The target is the bacterial glycine cleavage system H protein, or one domain of it. The binder is an 81-residue minibinder.

Target sequence: MTILNDRLYAKSHEWIKFEDDGTAAIGISDFAQHAMGGIVFVELPEIGDLLEIGKGFAEVESVKSVADIYAPVGGMVREINEELLDSPELINKDPYGMWLVKLEAITEKGELLEAAVYEQVIETEEH

Starting binder sequence: SRVKREIEESIEEFEEIKEWIKETKDYWEGLKKLRKLHHKVKKLLRLNPDSKKAQRLLEDLKQERRIVLGKLQEEAERESQ

Computed backbone of the complex, before any changes:
């Protein structure tokens, strides 16, 4: 399982990477995609949608399960990764490169974990 | 309108996809077809948000994907016996 140090993580296994211009990208961690298995469908929000901390904003479906993806921060959807509408399995191949949404007008932030703390979360769940 | 016509055509396409899946039992390709139609209908719903037909079709598409995923899981279990 790969964990990158250039972004923050939620306990529910979303990652968020803040950019210098005040925007952020959100995706799911390598642990999350591995636990899901082969991803066959992604439901993404719409540009202009407002995300609220702790609420599902996207859905990922695999042959094994269906999971809601929760917002780690409040903000407005600026961009969706339309490539995932045709090729959702790209999340399995590159979970850190295949962002789900990009946000602007970021407001309140939830509990965001540095990579080292997130690693402890994963170790606990593996046991 | 054009959007309303495309919604009606998408309802027909959904029935054709269901028949295609029943006849071929190619559940993987069926999921791909359902996925493409779902995203098309979602775009149509943006242009006509009050369409109950499009809303219902999206729900039906979701249910059909779940059925097809169940068939794939059954195949995986048989192959692992």
């Amino acid at each position: 399982m790969t964990i990158l140090n250039d972004r923050l993580y939620a306990k529910s296994h979303e990652w968020i990477k803040f950019e210098d211009d005040g925007t952020a990208a959100i995706g799911i961690s390598d642990f999350a995609q591995h636990a899901m298995g082969g991803i066959v469908f992604v439901e993404l929000p719409e540009i202009g949608d407002l995300l609220e901390i702790g609420k599902g904003f996207a859905e990922v479906e695999s042959v094994k399960s269906v999971a809601d993806i929760y917002a780690p921060v409040g903000g407005m959807v600026r961009e969706i990764n339309e490539e995932l509408l045709d090729s959702p399995e790209l999340i399995n191949k590159d979970p850190y490169g295949m962002w789900l949404v990009k946000l602007e007008a970021i407001t309140e932030k939830g509990e965001l974990l540095e990579a080292a703390v997130y690693e402890q979360v994963i170790e606990t769940e593996e046991h | 309108s054009r959007v309303k016509r495309e919604i009606e055509e998408s309802i027909e396409e959904f029935e054709e996809i269901k028949e295609w899946i029943k006849e071929t039992k190619d559940y993987w390709e069926g999921l791909k077809k359902l996925r493409k139609l779902h995203h098309k209908v979602k775009k149509l719903l943006r242009l006509n948000p009050d369409s109950k037909k499009a809303q219902r079709l999206l729900e039906d598409l979701k249910q059909e994907r779940r059925i097809v995923l169940g068939k794939l899981q059954e195949e995986a279990e048989r192959e692992s016996q």

Everything I show you here, structures and binding outcomes alike, is computed; none of it has been measured.

## Arg56→Gln

We evaluate Arg56→Gln, and this design is predicted to bind about as strongly as the incumbent. The incumbent stays. Position 56 is on the binder's helix 3, and neither arginine nor glutamine makes a steady contact with the target. The mutation removes a positive charge, but at a place where the target is out of reach, which probably explains the small effect. One contact does appear elsewhere: the binder's Arg35 gains a hydrogen bond to the backbone of target Leu85.

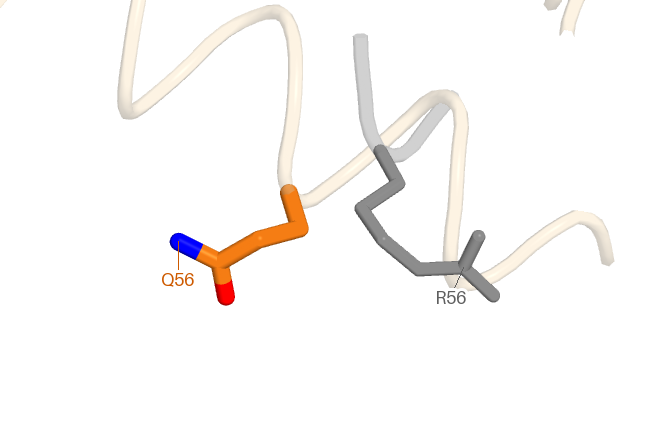
Arg56→Gln, with the old side chain in gray and the new one in orange; target residues would be blue, but none is close enough to be drawn. Each close-up shows one of several predicted models, with close polar atoms joined by dashes; some don't hold up in repeat predictions, and the text doesn't count them.

## Arg35→Tyr

Against the target, the Arg35→Tyr form is predicted to perform worse than the incumbent, so arginine stays. Arg35 is on helix 2. It packs on target Phe41 and Pro88, and hydrogen-bonds to the backbone of Val40 and Asp86. With tyrosine, the model settles on no reliable binding position, so there are no new contacts to read. Tyrosine keeps some bulk but loses the positive charge and much of the hydrogen-bonding capacity, and that is the likely cost.

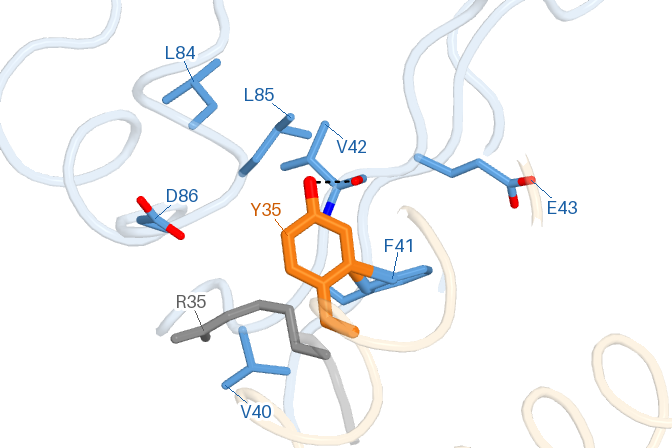
Arg35→Tyr, drawn with target residues Val40, Phe41, Val42, Glu43, Leu84, Leu85 and Asp86.

## Lys36→His

Lys36→His on the binder: predicted binding is flat against the incumbent, which we keep. This is the next residue along helix 2, yet lysine has no steady contact with the target here, and histidine finds none either. The side chain changes in size and charge, but with nothing from the target beside it, there is probably little for the change to act on.

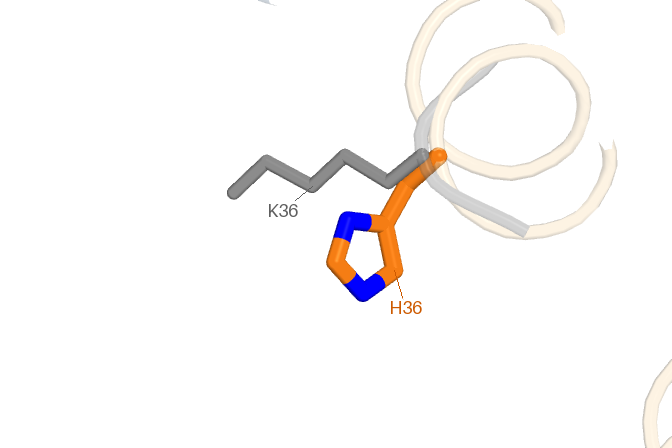
Lys36→His, with no target residue close enough to be drawn.

## Arg65→Leu

Arg65→Leu is expected to weaken binding, and by a large margin. The mutation is dropped. Arg65, on helix 3, packs on target Phe41 and forms a salt bridge with target Glu61. The leucine design has no dependable predicted position on the target, so its contacts can't be listed. My inference is that leucine gives up the charge pairing without offering enough contact surface in return.

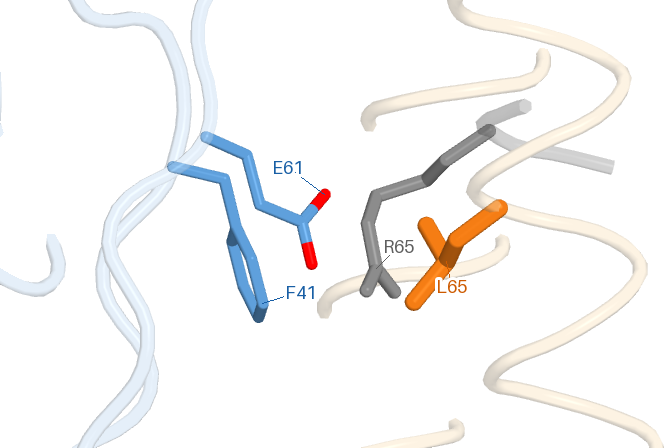
Arg65→Leu, drawn with target residues Phe41 and Glu61.

## Ile21→Val

We evaluate Ile21→Val, and this design is predicted to bind about as strongly as the incumbent. It is not carried forward. Position 21 is on helix 1, away from the contacts we have been discussing, and neither side chain touches the target steadily. Valine is slightly smaller than isoleucine and just as greasy, so this is a mild change in a place without target contacts.

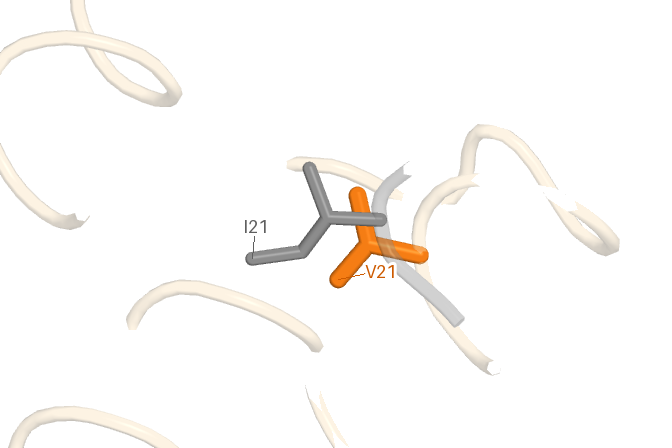
Ile21→Val, with no target residue close enough to be drawn.

## Leu72→Ile

Against the target, the Leu72→Ile form is predicted to perform better than the incumbent. It becomes the new incumbent, and everything from here on carries Ile72. Position 72 is on helix 3, in the neighborhood of target Val63, but neither leucine nor isoleucine shows a steady contact. The two side chains have the same atoms in a different branching, so charge and polarity don't change. The contacts simply don't explain the gain.

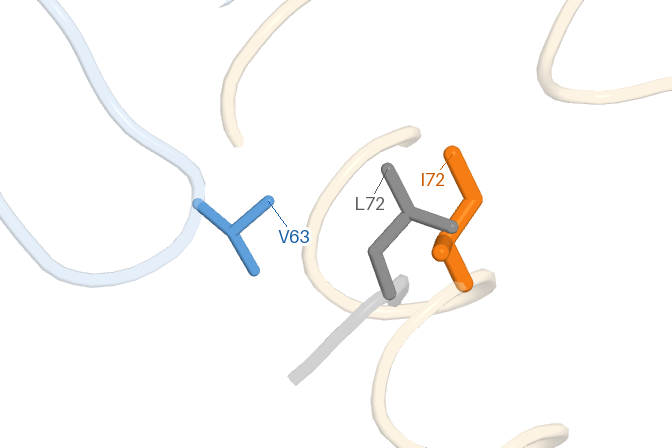
Leu72→Ile, drawn with target residue Val63.

## His38→Met

His38→Met on the binder: predicted binding is far down against the incumbent, so histidine stays. His38, on helix 2, does two jobs: it packs on target Phe41 and hydrogen-bonds to target Glu43. With methionine, the prediction gives no trustworthy placement. Methionine could still offer a greasy surface to Phe41, but it is a poor partner for a charged glutamate, and losing that polar contact is a plausible reason for the drop.

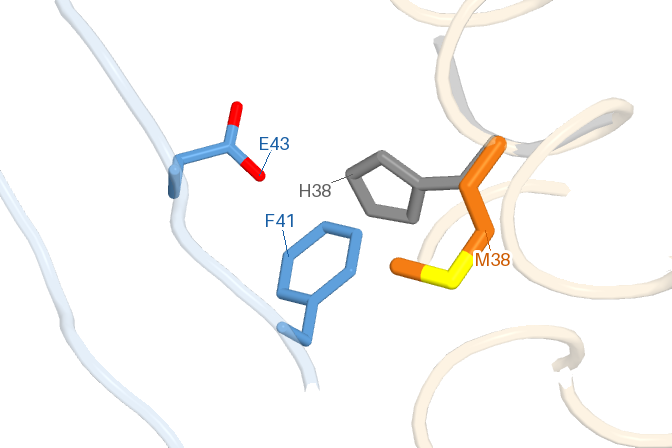
His38→Met, with the variant laid onto the earlier design's pose, beside target residues Phe41 and Glu43.

## Arg65→Phe

Arg65→Phe is expected to leave binding about as it is. The incumbent keeps its arginine. We are back at position 65 on helix 3, where arginine packs on target Phe41 and pairs with target Glu61. Phenylalanine loses the salt bridge but packs on Val40, Phe41 and Glu61, while the binder's Leu69 also comes to pack on Glu61. The broad aromatic surface probably makes up for the missing charge, something the smaller leucine did not manage.

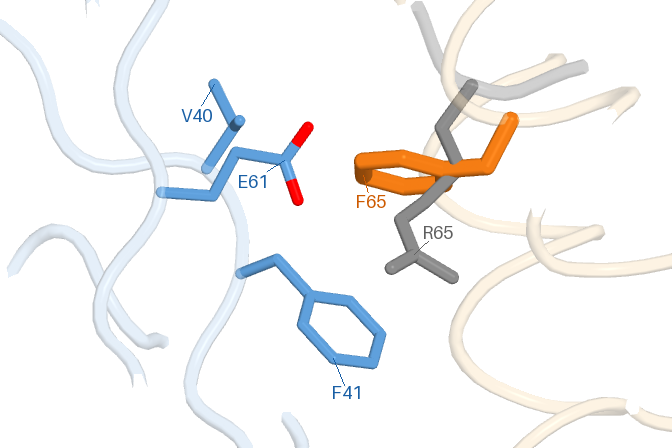
Arg65→Phe, drawn with target residues Val40, Phe41 and Glu61.

## His39→Ile

We evaluate His39→Ile, and this design is predicted to bind far more weakly than the incumbent. Histidine stays. His39, on helix 2, packs on target Phe41 and Leu85 and hydrogen-bonds to the backbone of Leu85. For isoleucine, no binding position emerges clearly enough to interpret. Isoleucine suits greasy neighbors, but its side chain can't form hydrogen bonds, so the lost link to Leu85 is a reasonable suspect.

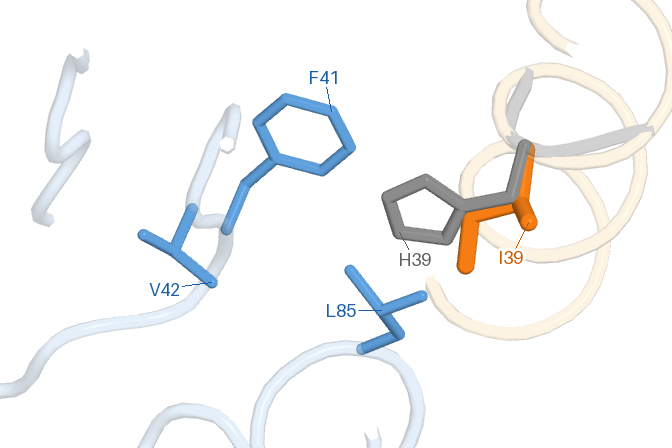
His39→Ile, with the variant laid onto the earlier design's pose, beside target residues Phe41, Val42 and Leu85.

## Arg66→Val

Against the target, the Arg66→Val form is predicted to perform worse than the incumbent, and it is set aside. Arg66, on helix 3, forms a salt bridge with target Glu61 and hydrogen-bonds to the backbone of Ser62. Valine packs on Lys64 and Ser65 instead, and the whole binder shifts.

The shift brings gains: Arg35 pairs with Glu61, His39 hydrogen-bonds to Glu43, and Lys42 pairs with Glu59. It also costs Trp28 its packing on Val40, and Arg35 its hydrogen bonds to the backbone of Val40 and Asp86. On balance, valine's lack of charge and polarity at 66 seems not to be repaid.

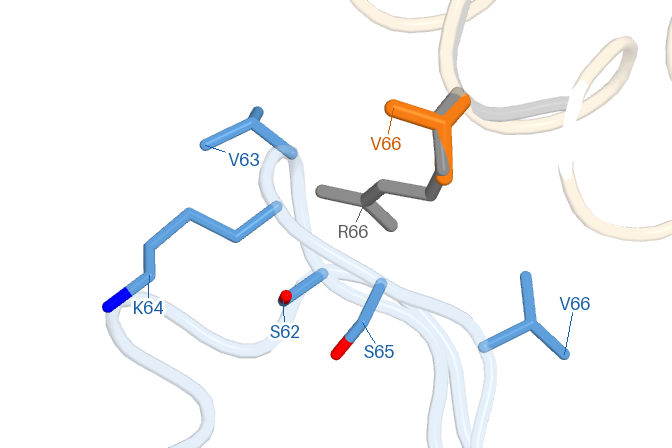
Arg66→Val, with the old binder laid onto the new pose, beside target residues Ser62, Val63, Lys64, Ser65 and Val66.

## Arg65→Glu

Arg65→Glu on the binder: predicted binding is far down against the incumbent. Arginine stays again. The incumbent's Arg65 packs on target Phe41 and pairs with target Glu61. The glutamate version yields no pose we can rely on. Here the likely reason is charge: glutamate would put a negative group where the target already has one.

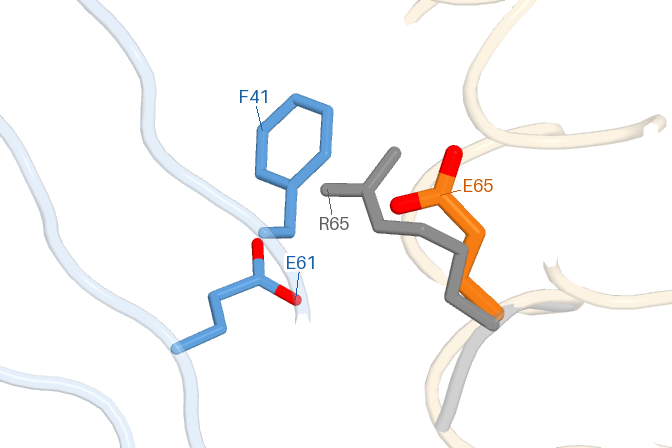
Arg65→Glu, drawn with the variant laid onto the earlier design's pose, beside target residues Phe41 and Glu61.

## Ala76→Glu

Ala76→Glu is expected to improve binding. We carry it forward, so the incumbent now has Ile72 and Glu76. Position 76 is further along helix 3. Alanine has no steady contact there, and the longer, negatively charged glutamate only grazes target Val63. A touch that light is a thin basis for a gain, and the contacts leave the improvement unexplained.

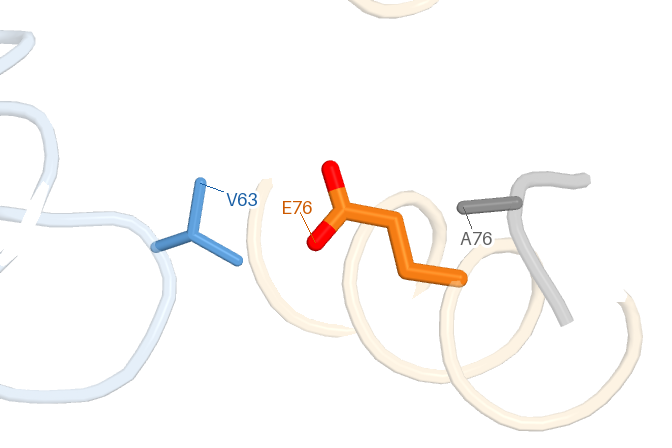
Ala76→Glu, drawn with target residue Val63.

## His39→Ser

We evaluate His39→Ser, and this design is predicted to bind far more weakly than the incumbent. Histidine remains. Serine is polar but small, and it loses all of His39's steady contacts: the packing on target Phe41 and Leu85 and the hydrogen bond to the Leu85 backbone. Nearby, Arg35 loses its hydrogen bonds to the backbone of Leu85 and Asp86, and its packing on Pro88. Serine is probably too short to fill histidine's place.

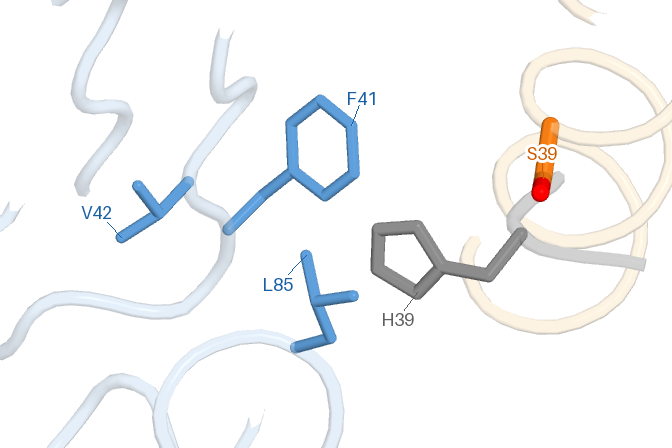
His39→Ser, drawn with target residues Phe41, Val42 and Leu85.

## Arg35→Gln

Against the target, the Arg35→Gln form is predicted to perform worse than the incumbent, which keeps its arginine. Glutamine holds on to part of the old pattern, packing on target Phe41 and hydrogen-bonding to the backbone of Leu85. It loses the hydrogen bonds to the backbone of Val40 and Asp86, and the packing on Pro88. Glutamine is shorter and uncharged, so it likely can't cover as many partners at once.

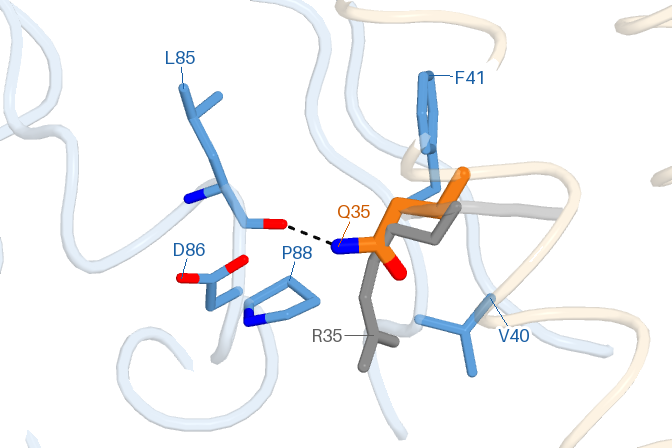
Arg35→Gln, drawn with target residues Val40, Phe41, Leu85, Asp86 and Pro88.

## Leu69→Ser

Leu69→Ser on the binder: predicted binding is far up against the incumbent. It is carried forward, joining Ile72 and Glu76. On helix 3, Leu69 packs on target Val40 and Val63; serine keeps only Val63. Arg35 also loses its hydrogen bond to the Val40 backbone.

Against that, His38 now packs on Glu43, Lys42 adds a salt bridge with Glu46, and Arg66 hydrogen-bonds to the Val63 backbone. Perhaps the smaller serine lets its neighbors settle into better polar contacts, though the contacts alone don't prove it.

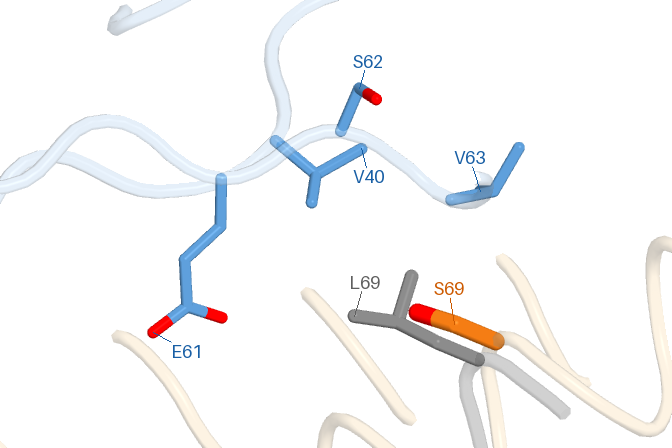
Leu69→Ser, drawn with target residues Val40, Glu61, Ser62 and Val63.

## Lys42→Glu

Lys42→Glu is expected to weaken binding severely, and lysine stays. Lys42, on helix 2, packs on target Glu43, forms salt bridges with Glu43 and Glu46, and hydrogen-bonds to the backbone of Leu44. Glutamate keeps none of this, and the binder moves.

In the new pose, Trp28 packs on Gly38 and Lys32 on Val40, but the binder's Glu29 sits near target Glu89, like charge against like. Arg35 loses its contacts with Leu85, Asp86 and Pro88. Reversing the charge beside two target glutamates is the probable cause.

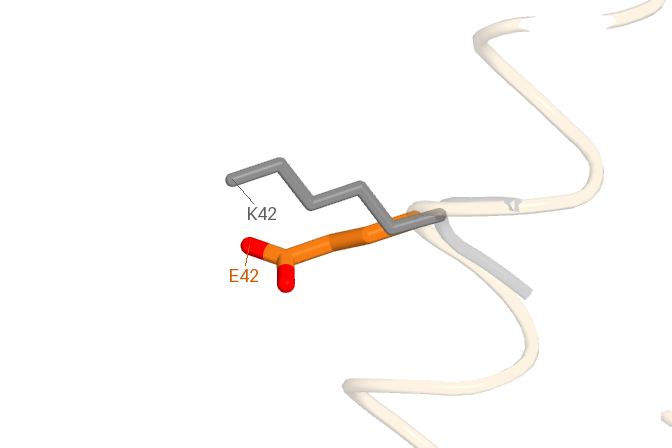
Lys42→Glu, with the old binder laid onto the new pose and no target residue close enough to be drawn.

## What this target wants from a binder

The best design overall is the starting binder with Leu69→Ser, Leu72→Ile and Ala76→Glu, and it is predicted to bind far more strongly than the start.

Final binder sequence: SRVKREIEESIEEFEEIKEWIKETKDYWEGLKKLRKLHHKVKKLLRLNPDSKKAQRLLEDLKQERRIVSGKIQEEEERESQ

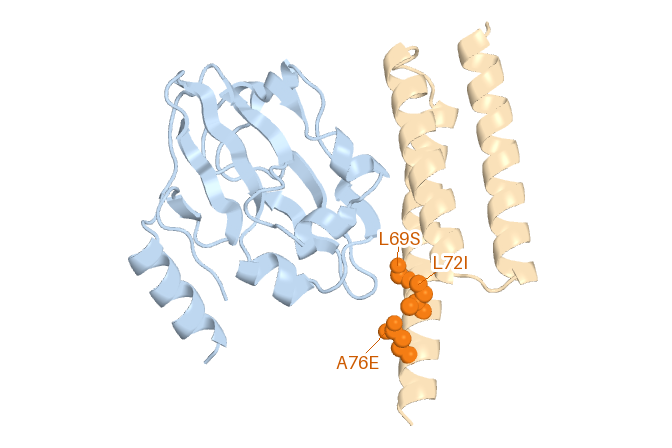
The whole final complex, with the target in pale blue, the binder in pale orange, and the side chains that differ from the start as orange spheres.

What do the predictions favor? On helix 2, a long, positive side chain at 42, facing Glu43 and Glu46, and arginine at 35, which reaches Phe41, Pro88 and nearby backbone. They favor histidine at 38 and 39, where packing and hydrogen bonding come together; methionine at 38, and isoleucine or serine at 39, all fare far worse.

On helix 3, position 65 wants either arginine, to pair with Glu61, or a broad aromatic such as phenylalanine; leucine and glutamate both fail there by prediction. Arginine suits 66, next to Glu61 and the Ser62 backbone. Serine at 69 is favored over leucine, so more grease is not always better near Val63. Isoleucine at 72 and glutamate at 76 are favored too, for reasons the contacts don't settle.

Above all, avoid placing negative charge against this glutamate-rich surface at 42 or 65. Positions 21, 36 and 56, which don't touch the target, look tolerant of the single changes we have seen.